# Fitting a nanobody to thioredoxin

Our target is a bacterial thioredoxin: MSEEQMLILDDENFYNKTRSGLILVDFYADWCGPCKMLAPVLEAAAARLGSKATIAKLDIDASHKIAGSFQVTSVPTMILFKDGKEVNRLVGLRDEEAIVNFVLAAQ

Our starting nanobody, numbered sequentially rather than by an antibody scheme, is: QVQLQESGGGLVQPGGSLRLSCAASGSILSDYVVGWYRQAPGKQRELVAAIFSYGSTYYADSVKGRFTISRDNAKNTVYLQMNSLKPEDTAVYYCTAVLDYSSPDYWGQGTQVTVSS

Structure prediction before any mutation:
């Protein structure tokens, strides 16, 4: 049930799931304390964004190809995609308001 | 080498208040995001409140309007003021401090809060 509330991306589905719309991808790792603290903040941000944008997650340890191709070298990193193109990124832990404003600025 | 020590837990009646304290050794707590997690028996640990280094806060929906997190930089201490307590707030409360992926996460030993019905 909780997995259906947030889109899970990997090396196999990344391009298909990100090619249209406004999608924020959280690049994370299980060993990353700030990433764990970010997770509930992202759920709150997703609820506020509603249909305006999708928030998705990608585990950098499980999906090396995609993480490498976007040169993600630290976690958490949130990359914003608009119609399949990276338009901006945030590195590090951010609060809910910062995330919502970051996404909406790209509308 | 940051050490976190929680205090202020205890037994309280429904509707009552408690203030939890998270005191840190050293002077670096102000750069960290400090969070309070809680874990009730048989439940998963959940983040209930956090205070960011620049002062903004996060609250879980279950505690909004009742809990307030604050920071006293002079005492290197973070507080969780818990008002209007309910039996479902019964849990062990843990203080944690996080900075970035390359820094250790710090955790306290936990303090028990029991709200008797």
């Amino acid at each position: 049930m909780s997995e259906e509330q947030m889109l899970i991306l990997d090396d196999e589905n990344f391009y298909n799931k990100t090619r249209s719309g406004l999608i924020l991808v959280d690049f994370y790792a299980d060993w990353c304390g700030p990433c764990k603290m970010l997770a509930p903040v992202l759920e709150a941000a997703a609820a506020r964004l509603g249909s305006k944008a999708t928030i998705a997650k990608l585990d950098i340890d499980a999906s090396h190809k995609i993480a490498g191709s976007f040169q993600v070298t630290s976690v958490p990193t949130m990359i914003l995609f608009k119609d399949g193109k990276e338009v901006n990124r945030l590195v590090g832990l951010r609060d809910e308001e910062a995330i919502v404003n970051f996404v909406l600025a790209a509308q | 080498q940051v050490q976190l020590q929680e205090s202020g837990g205890g037994l309280v009646q429904p509707g009552g208040s408690l203030r939890l304290s998270c005191a840190a050794s050293g002077s670096i707590l102000s750069d960290y995001v400090v969070g309070w997690y809680r874990q009730a028996p048989g439940k998963q640990r959940e983040l209930v409140a956090a205070i960011f280094s620049y002062g903004s806060t996060y609250y879980a929906d279950s505690v909004k309007g009742r809990f307030t997190i604050s920071r006293d930089n002079a005492k290197n201490t973070v507080y969780l003021q818990m008002n209007s307590l309910k039996p479902e707030d019964t849990a062990v409360y843990y203080c944690t401090a996080v900075l970035d992926y390359s820094s250790p996460d710090y955790w306290g030993q936990g303090t028990q809060v029991t709200v008797s019905s």

Every structure here is modelled, and every effect on binding is a computed judgment of the interface, not a measurement.

## CDR2 and CDR3 around target Asp95, Val41 and Met37

We begin with p.Ser56Ile in CDR2 and p.Thr96Ile in CDR3, a mutant expected to be a much weaker binder than the start. Binder Ser56 originally hydrogen-bonds to target Asp95, while Thr96 grazes target Met37. Isoleucine cannot supply that hydrogen bond, which may matter, but the mutant has no reliable pose and we cannot separate the mutations.

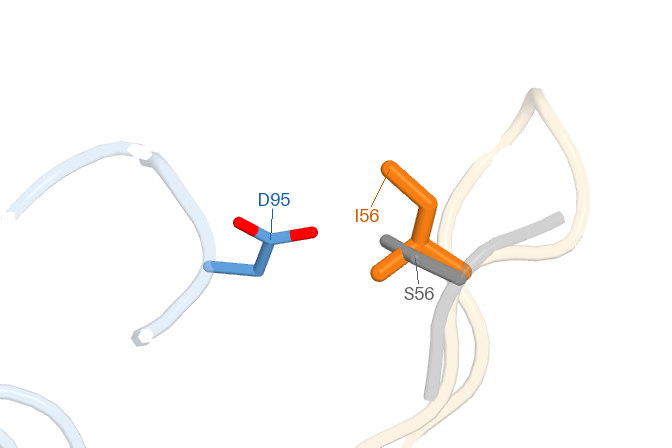
Here p.Ser56Ile is laid onto the earlier pose near Asp95, with the old side chain gray, the new one orange and target residues blue. Each close-up shows one of several predicted models, with close polar atoms joined by dashes; only those that persist from model to model count as bonds in the text.

With p.Tyr58Ser in CDR2, we expect a far weaker binder. The tyrosine rests against target Val41, and serine is probably too small and polar to cover that hydrophobic side chain. The mutant's own placement is uncertain.

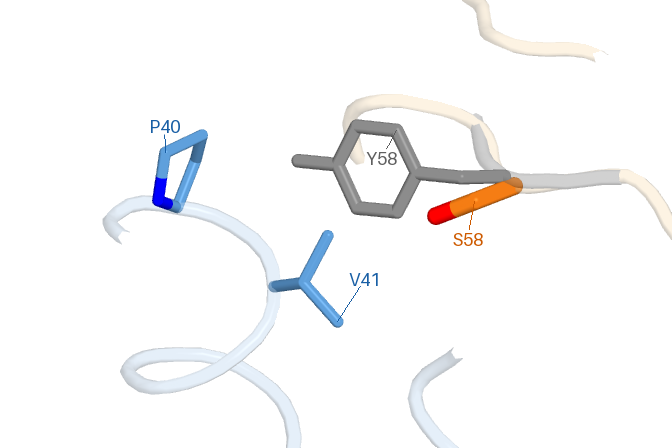
We see p.Tyr58Ser on the earlier pose, beside target Pro40 and Val41.

Now pair p.Ser56Thr with p.Tyr101His in CDR3. The prediction is a much weaker binder. Threonine keeps a hydroxyl for target Asp95 but adds a methyl group, and histidine shrinks the ring that lies against target Trp31, Ser74 and Val75. Without a trustworthy pose, either change could be responsible.

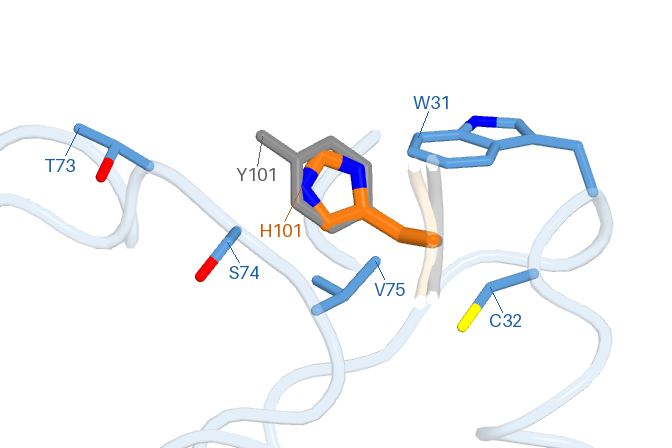
This is p.Tyr101His with target Trp31, Cys32, Thr73, Ser74 and Val75.

The CDR3 mutant p.Leu99Ile is expected to be a far weaker binder. Leucine only brushes target Pro34, and the mutant cannot be placed reliably, so the contacts do not explain this large effect.

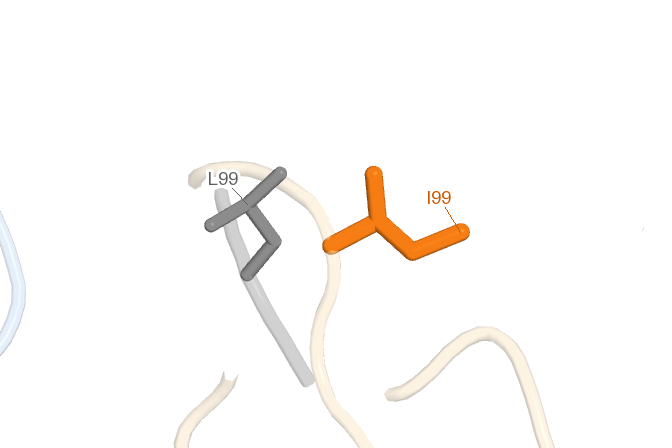
On the earlier pose, p.Leu99Ile has no target residue close enough to draw.

Next door, p.Val98His gives what we expect to be a much weaker binder. Valine sits against Gly33, Pro34 and Met37 on a target helix. No dependable pose emerges, but a larger, polar ring plausibly fits poorly on this mostly nonpolar patch.

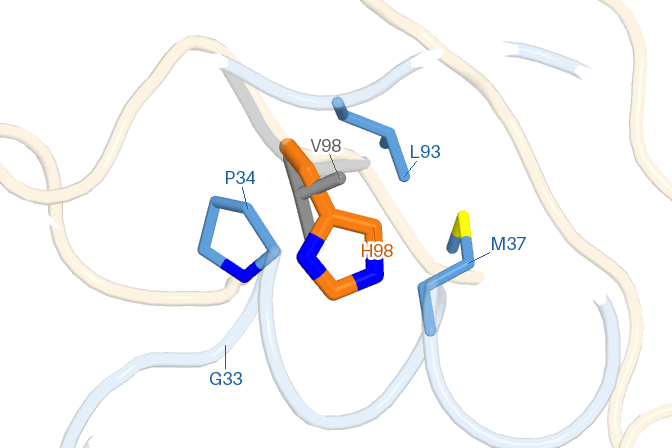
Target Gly33, Pro34, Met37 and Leu93 surround p.Val98His, laid onto the earlier pose.

Back in CDR2, p.Tyr58Val is predicted to be a far weaker binder, with no settled pose. Valine is hydrophobic, yet it fails to replace tyrosine against target Val41, just as serine does. That suggests the position needs the reach or flat face of a ring.

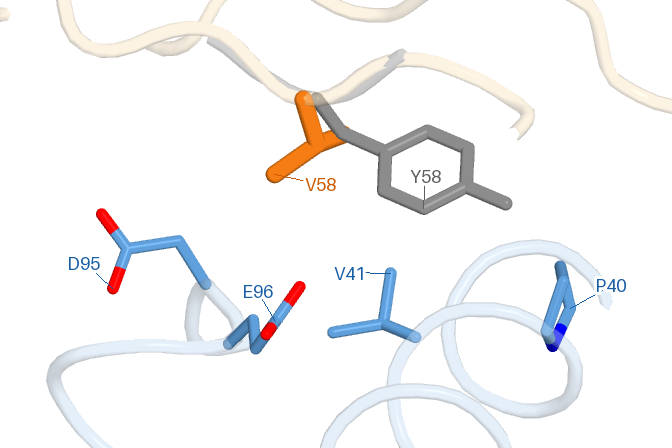
This overlay on the earlier pose shows p.Tyr58Val with target Pro40, Val41, Asp95 and Glu96.

Combine p.Tyr54Glu and p.Ser56Arg, both in CDR2, and we expect a much weaker binder. Binder Tyr54 skims target Arg94 and Asp95. Glutamate might repel that aspartate, or arginine might be too long to replace serine's hydrogen bond to it, but we lack a firm pose to check. The start remains the running best.

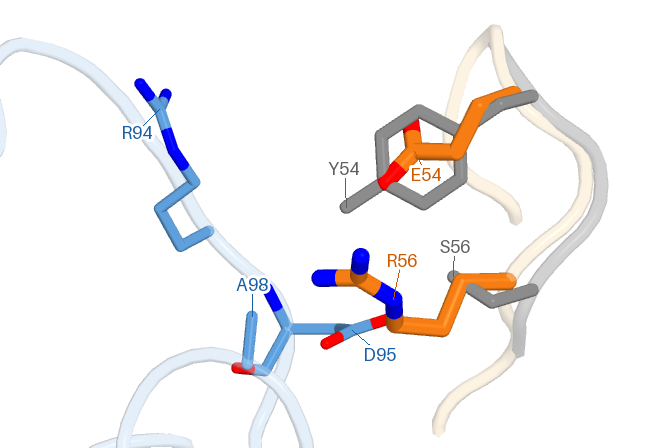
Both p.Tyr54Glu and p.Ser56Arg are laid onto the earlier pose, near target Arg94, Asp95 and Ala98.

## The CDR3 tip and neighbouring positions

Take p.Ser102Gly in CDR3. This mutant is expected to be a much stronger binder, and it becomes the running best. Serine has no consistent target contact, whereas glycine forms a backbone-to-backbone hydrogen bond with target Val75.

Look also at the neighbours. The backbones of binder Asp100 and Ser103 now bond to those of target Leu93 and Gly33, respectively, and binder Tyr54 hydrogen-bonds to target Asp95. In exchange, binder Tyr101 stops packing against target Trp31 and Val75, and binder Asp105 loses its bond to the Gly33 backbone. Glycine's small size and flexibility probably let the loop settle against the target's main chain.

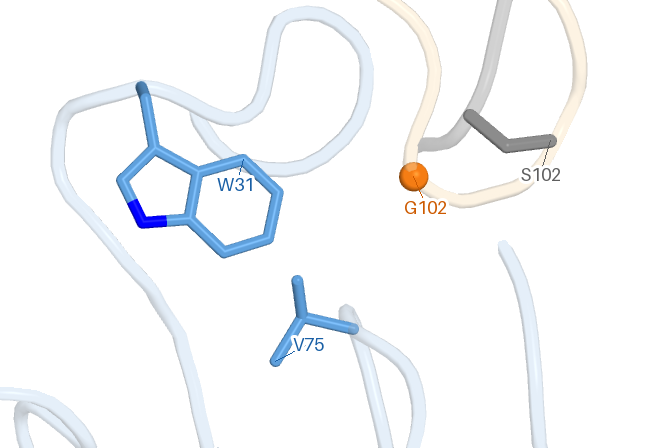
Here is p.Ser102Gly with target Trp31 and Val75.

Adding p.Tyr101Trp to that design yields a predicted weaker binder. Tyrosine lightly touches target Pro34, Val75, Pro76 and Gly92, while tryptophan leans on target Ser74. The bigger ring may suit the loop less well, though the contacts alone do not explain the loss.

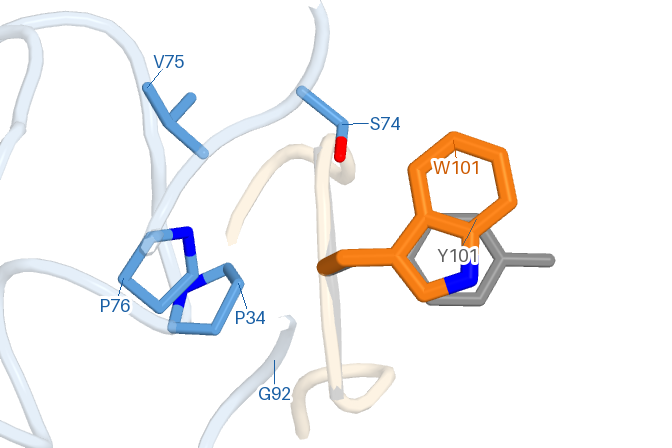
We see p.Tyr101Trp among target Pro34, Ser74, Val75, Pro76 and Gly92.

For p.Tyr54Lys with p.Val98Leu, the expectation is a far weaker binder than the running best. Lysine replaces a hydrogen-bonding partner of target Asp95, and leucine adds bulk where valine meets target Gly33, Pro34 and Met37. Crowding would agree with the histidine result at binder position 98, but the pose is unreliable and neither mutation is isolated.

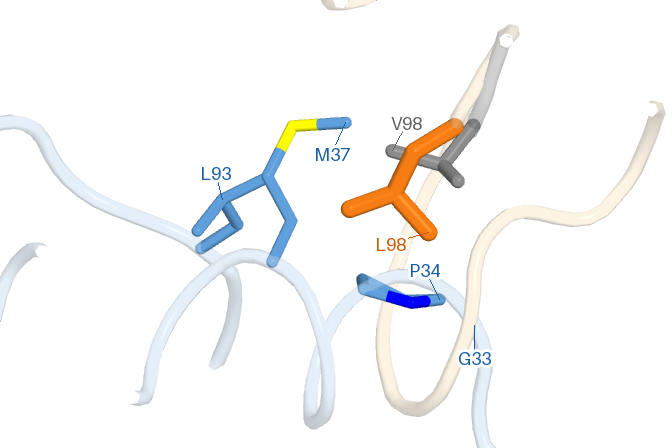
The earlier pose carries p.Val98Leu beside target Gly33, Pro34, Met37 and Leu93.

On its own, p.Tyr54Ala is expected to bind about as well as the running best, and it is not carried forward. The hydrogen bond to target Asp95 disappears, and alanine makes no lasting contact. So that bond appears dispensable.

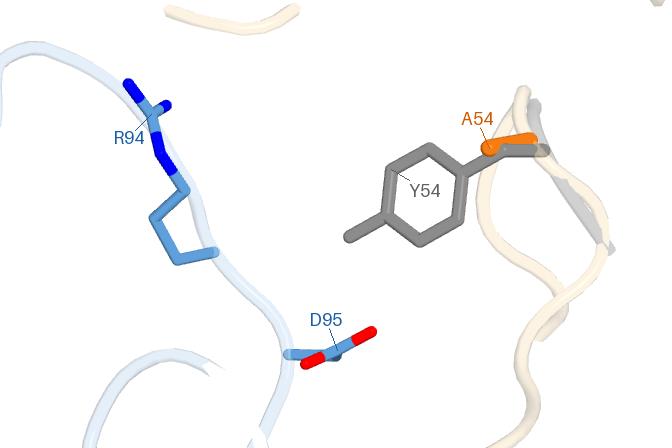
This view shows p.Tyr54Ala with target Arg94 and Asp95.

What about p.Gly102Trp? We expect a much weaker binder. Glycine's backbone bonds to target Val75, while the tryptophan mutant finds no convincing pose. Since serine also fares much worse than glycine, a side chain here probably obstructs the approach or restricts the loop's shape.

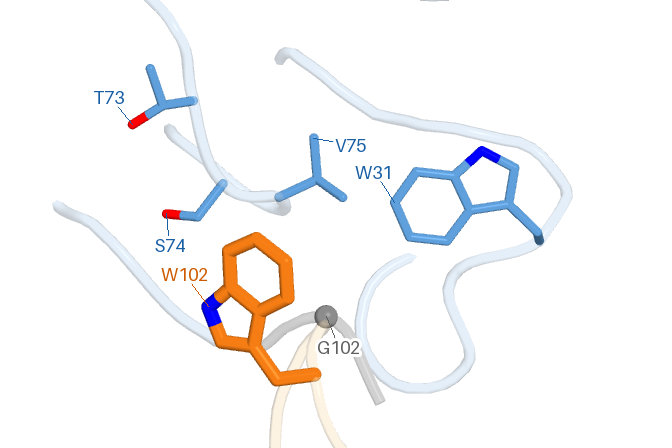
Here p.Gly102Trp is laid onto the earlier pose by target Trp31, Thr73, Ser74 and Val75.

## The aromatic positions of CDR2

The mutant p.Phe52Val is predicted to be a far weaker binder. Phenylalanine lies across the target loop at Leu93, Arg94 and Asp95. We cannot place the mutant with confidence, but valine is presumably too short to cover that stretch.

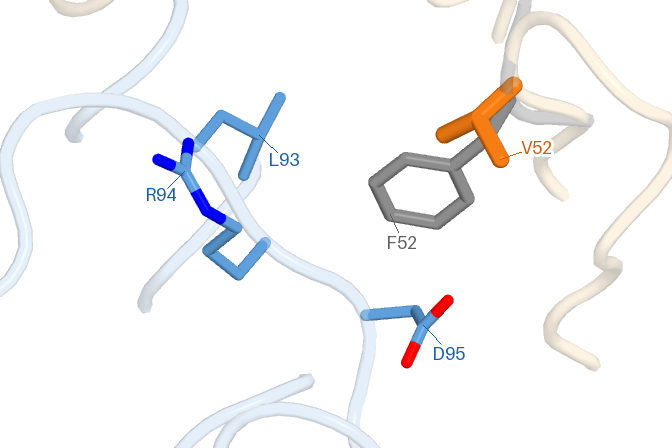
Target Leu93, Arg94 and Asp95 appear with p.Phe52Val, laid onto the earlier pose.

With p.Tyr58Phe, we expect a stronger binder, and the mutation joins Gly102 in the running best. Tyrosine contacts target Pro40 and Val41, and phenylalanine contacts Val41 and Ala44. Unlike serine and valine, it keeps the ring, and shedding the hydroxyl likely suits this nonpolar helix face.

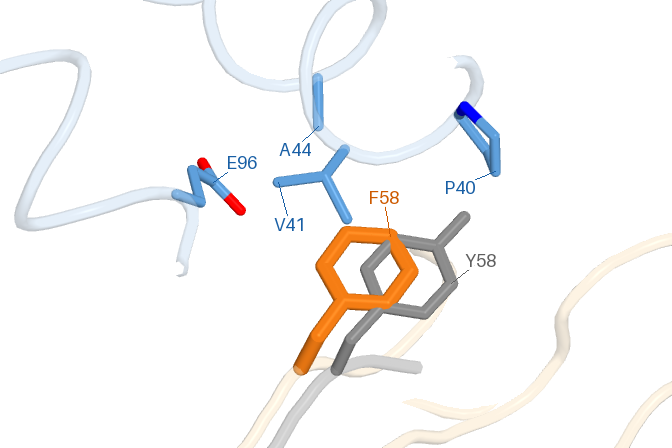
This is p.Tyr58Phe beside target Pro40, Val41, Ala44 and Glu96.

## Around target Met37 and Val91

Together, p.Ala50Leu in CDR2 and p.Tyr101Arg in CDR3 give an expected stronger binder, and both enter the running best. Alanine hardly reaches target Met37, whereas leucine packs against it, as binder Thr96 now does too.

Arginine trades tyrosine's glancing contacts with target Pro34, Val75 and Pro76 for packing against target Val91 and a hydrogen bond to its backbone. It also brings a positive charge near target Arg94, a possible cost. Either mutation, or both, could account for the gain.

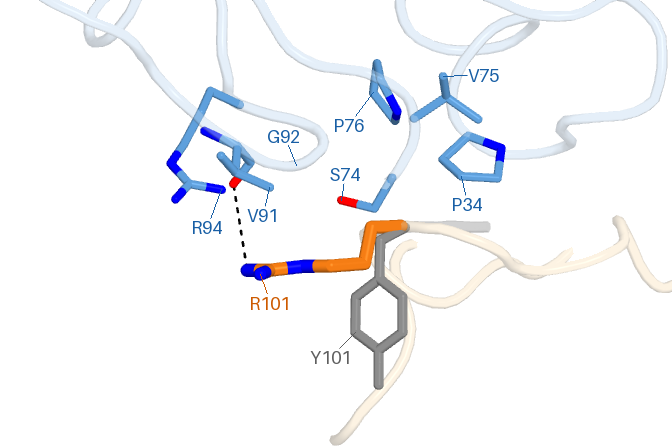
We see p.Tyr101Arg with target Pro34, Ser74, Val75, Pro76, Val91, Gly92 and Arg94.

At the base of CDR3, p.Thr96Leu is expected to be a weaker binder, so threonine stays. Both side chains contact target Met37, but in the mutant, binder Arg101 loses its hydrogen bond to target Val91 and no longer sits near Arg94. The extra bulk may shift the loop.

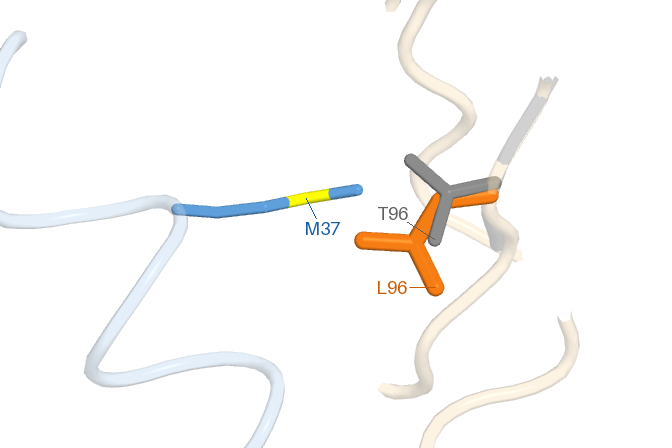
Here p.Thr96Leu is drawn with target Met37.

## The whole interface

The overall best carries p.Ala50Leu, p.Tyr58Phe, p.Tyr101Arg and p.Ser102Gly. Its interface is confidently modelled, and it is expected to be a much stronger binder than the start.

Its sequence is: QVQLQESGGGLVQPGGSLRLSCAASGSILSDYVVGWYRQAPGKQRELVALIFSYGSTFYADSVKGRFTISRDNAKNTVYLQMNSLKPEDTAVYYCTAVLDRGSPDYWGQGTQVTVSS

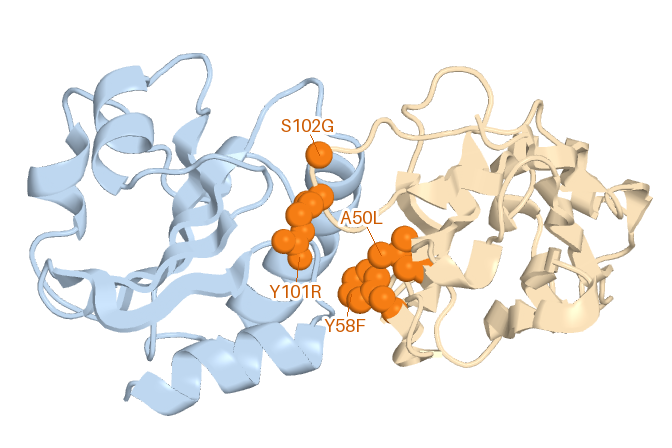
The final complex shows the target in pale blue and the binder in pale orange, with side chains that differ from the start as orange spheres.

So what does this thioredoxin want? The predictions favor a CDR3 that pairs backbone with backbone, joining binder Asp100, Gly102 and Ser103 to target Leu93, Val75 and Gly33. Glycine at 102 is the clearest preference.

They also favor hydrophobic side chains of suitable size on the binder: compact Val98 against target Gly33, Pro34 and Met37, Phe52 across the target's Leu93 to Asp95 loop, and Phe58 on the helix around target Val41. Binder Leu50 and Arg101 are supported as a pair. Binder Ser56 keeps its hydrogen bond to target Asp95, though its replacements are only tested alongside other mutations. Packing by binder Val33 and Leu47, and a salt bridge from binder Asp105 to target Lys36, remain untested.

On the binder, the predictions argue against shrinking the rings at 52 and 58, adding bulk at 96, 98 or 102, and placing tryptophan at 101 or isoleucine at 99.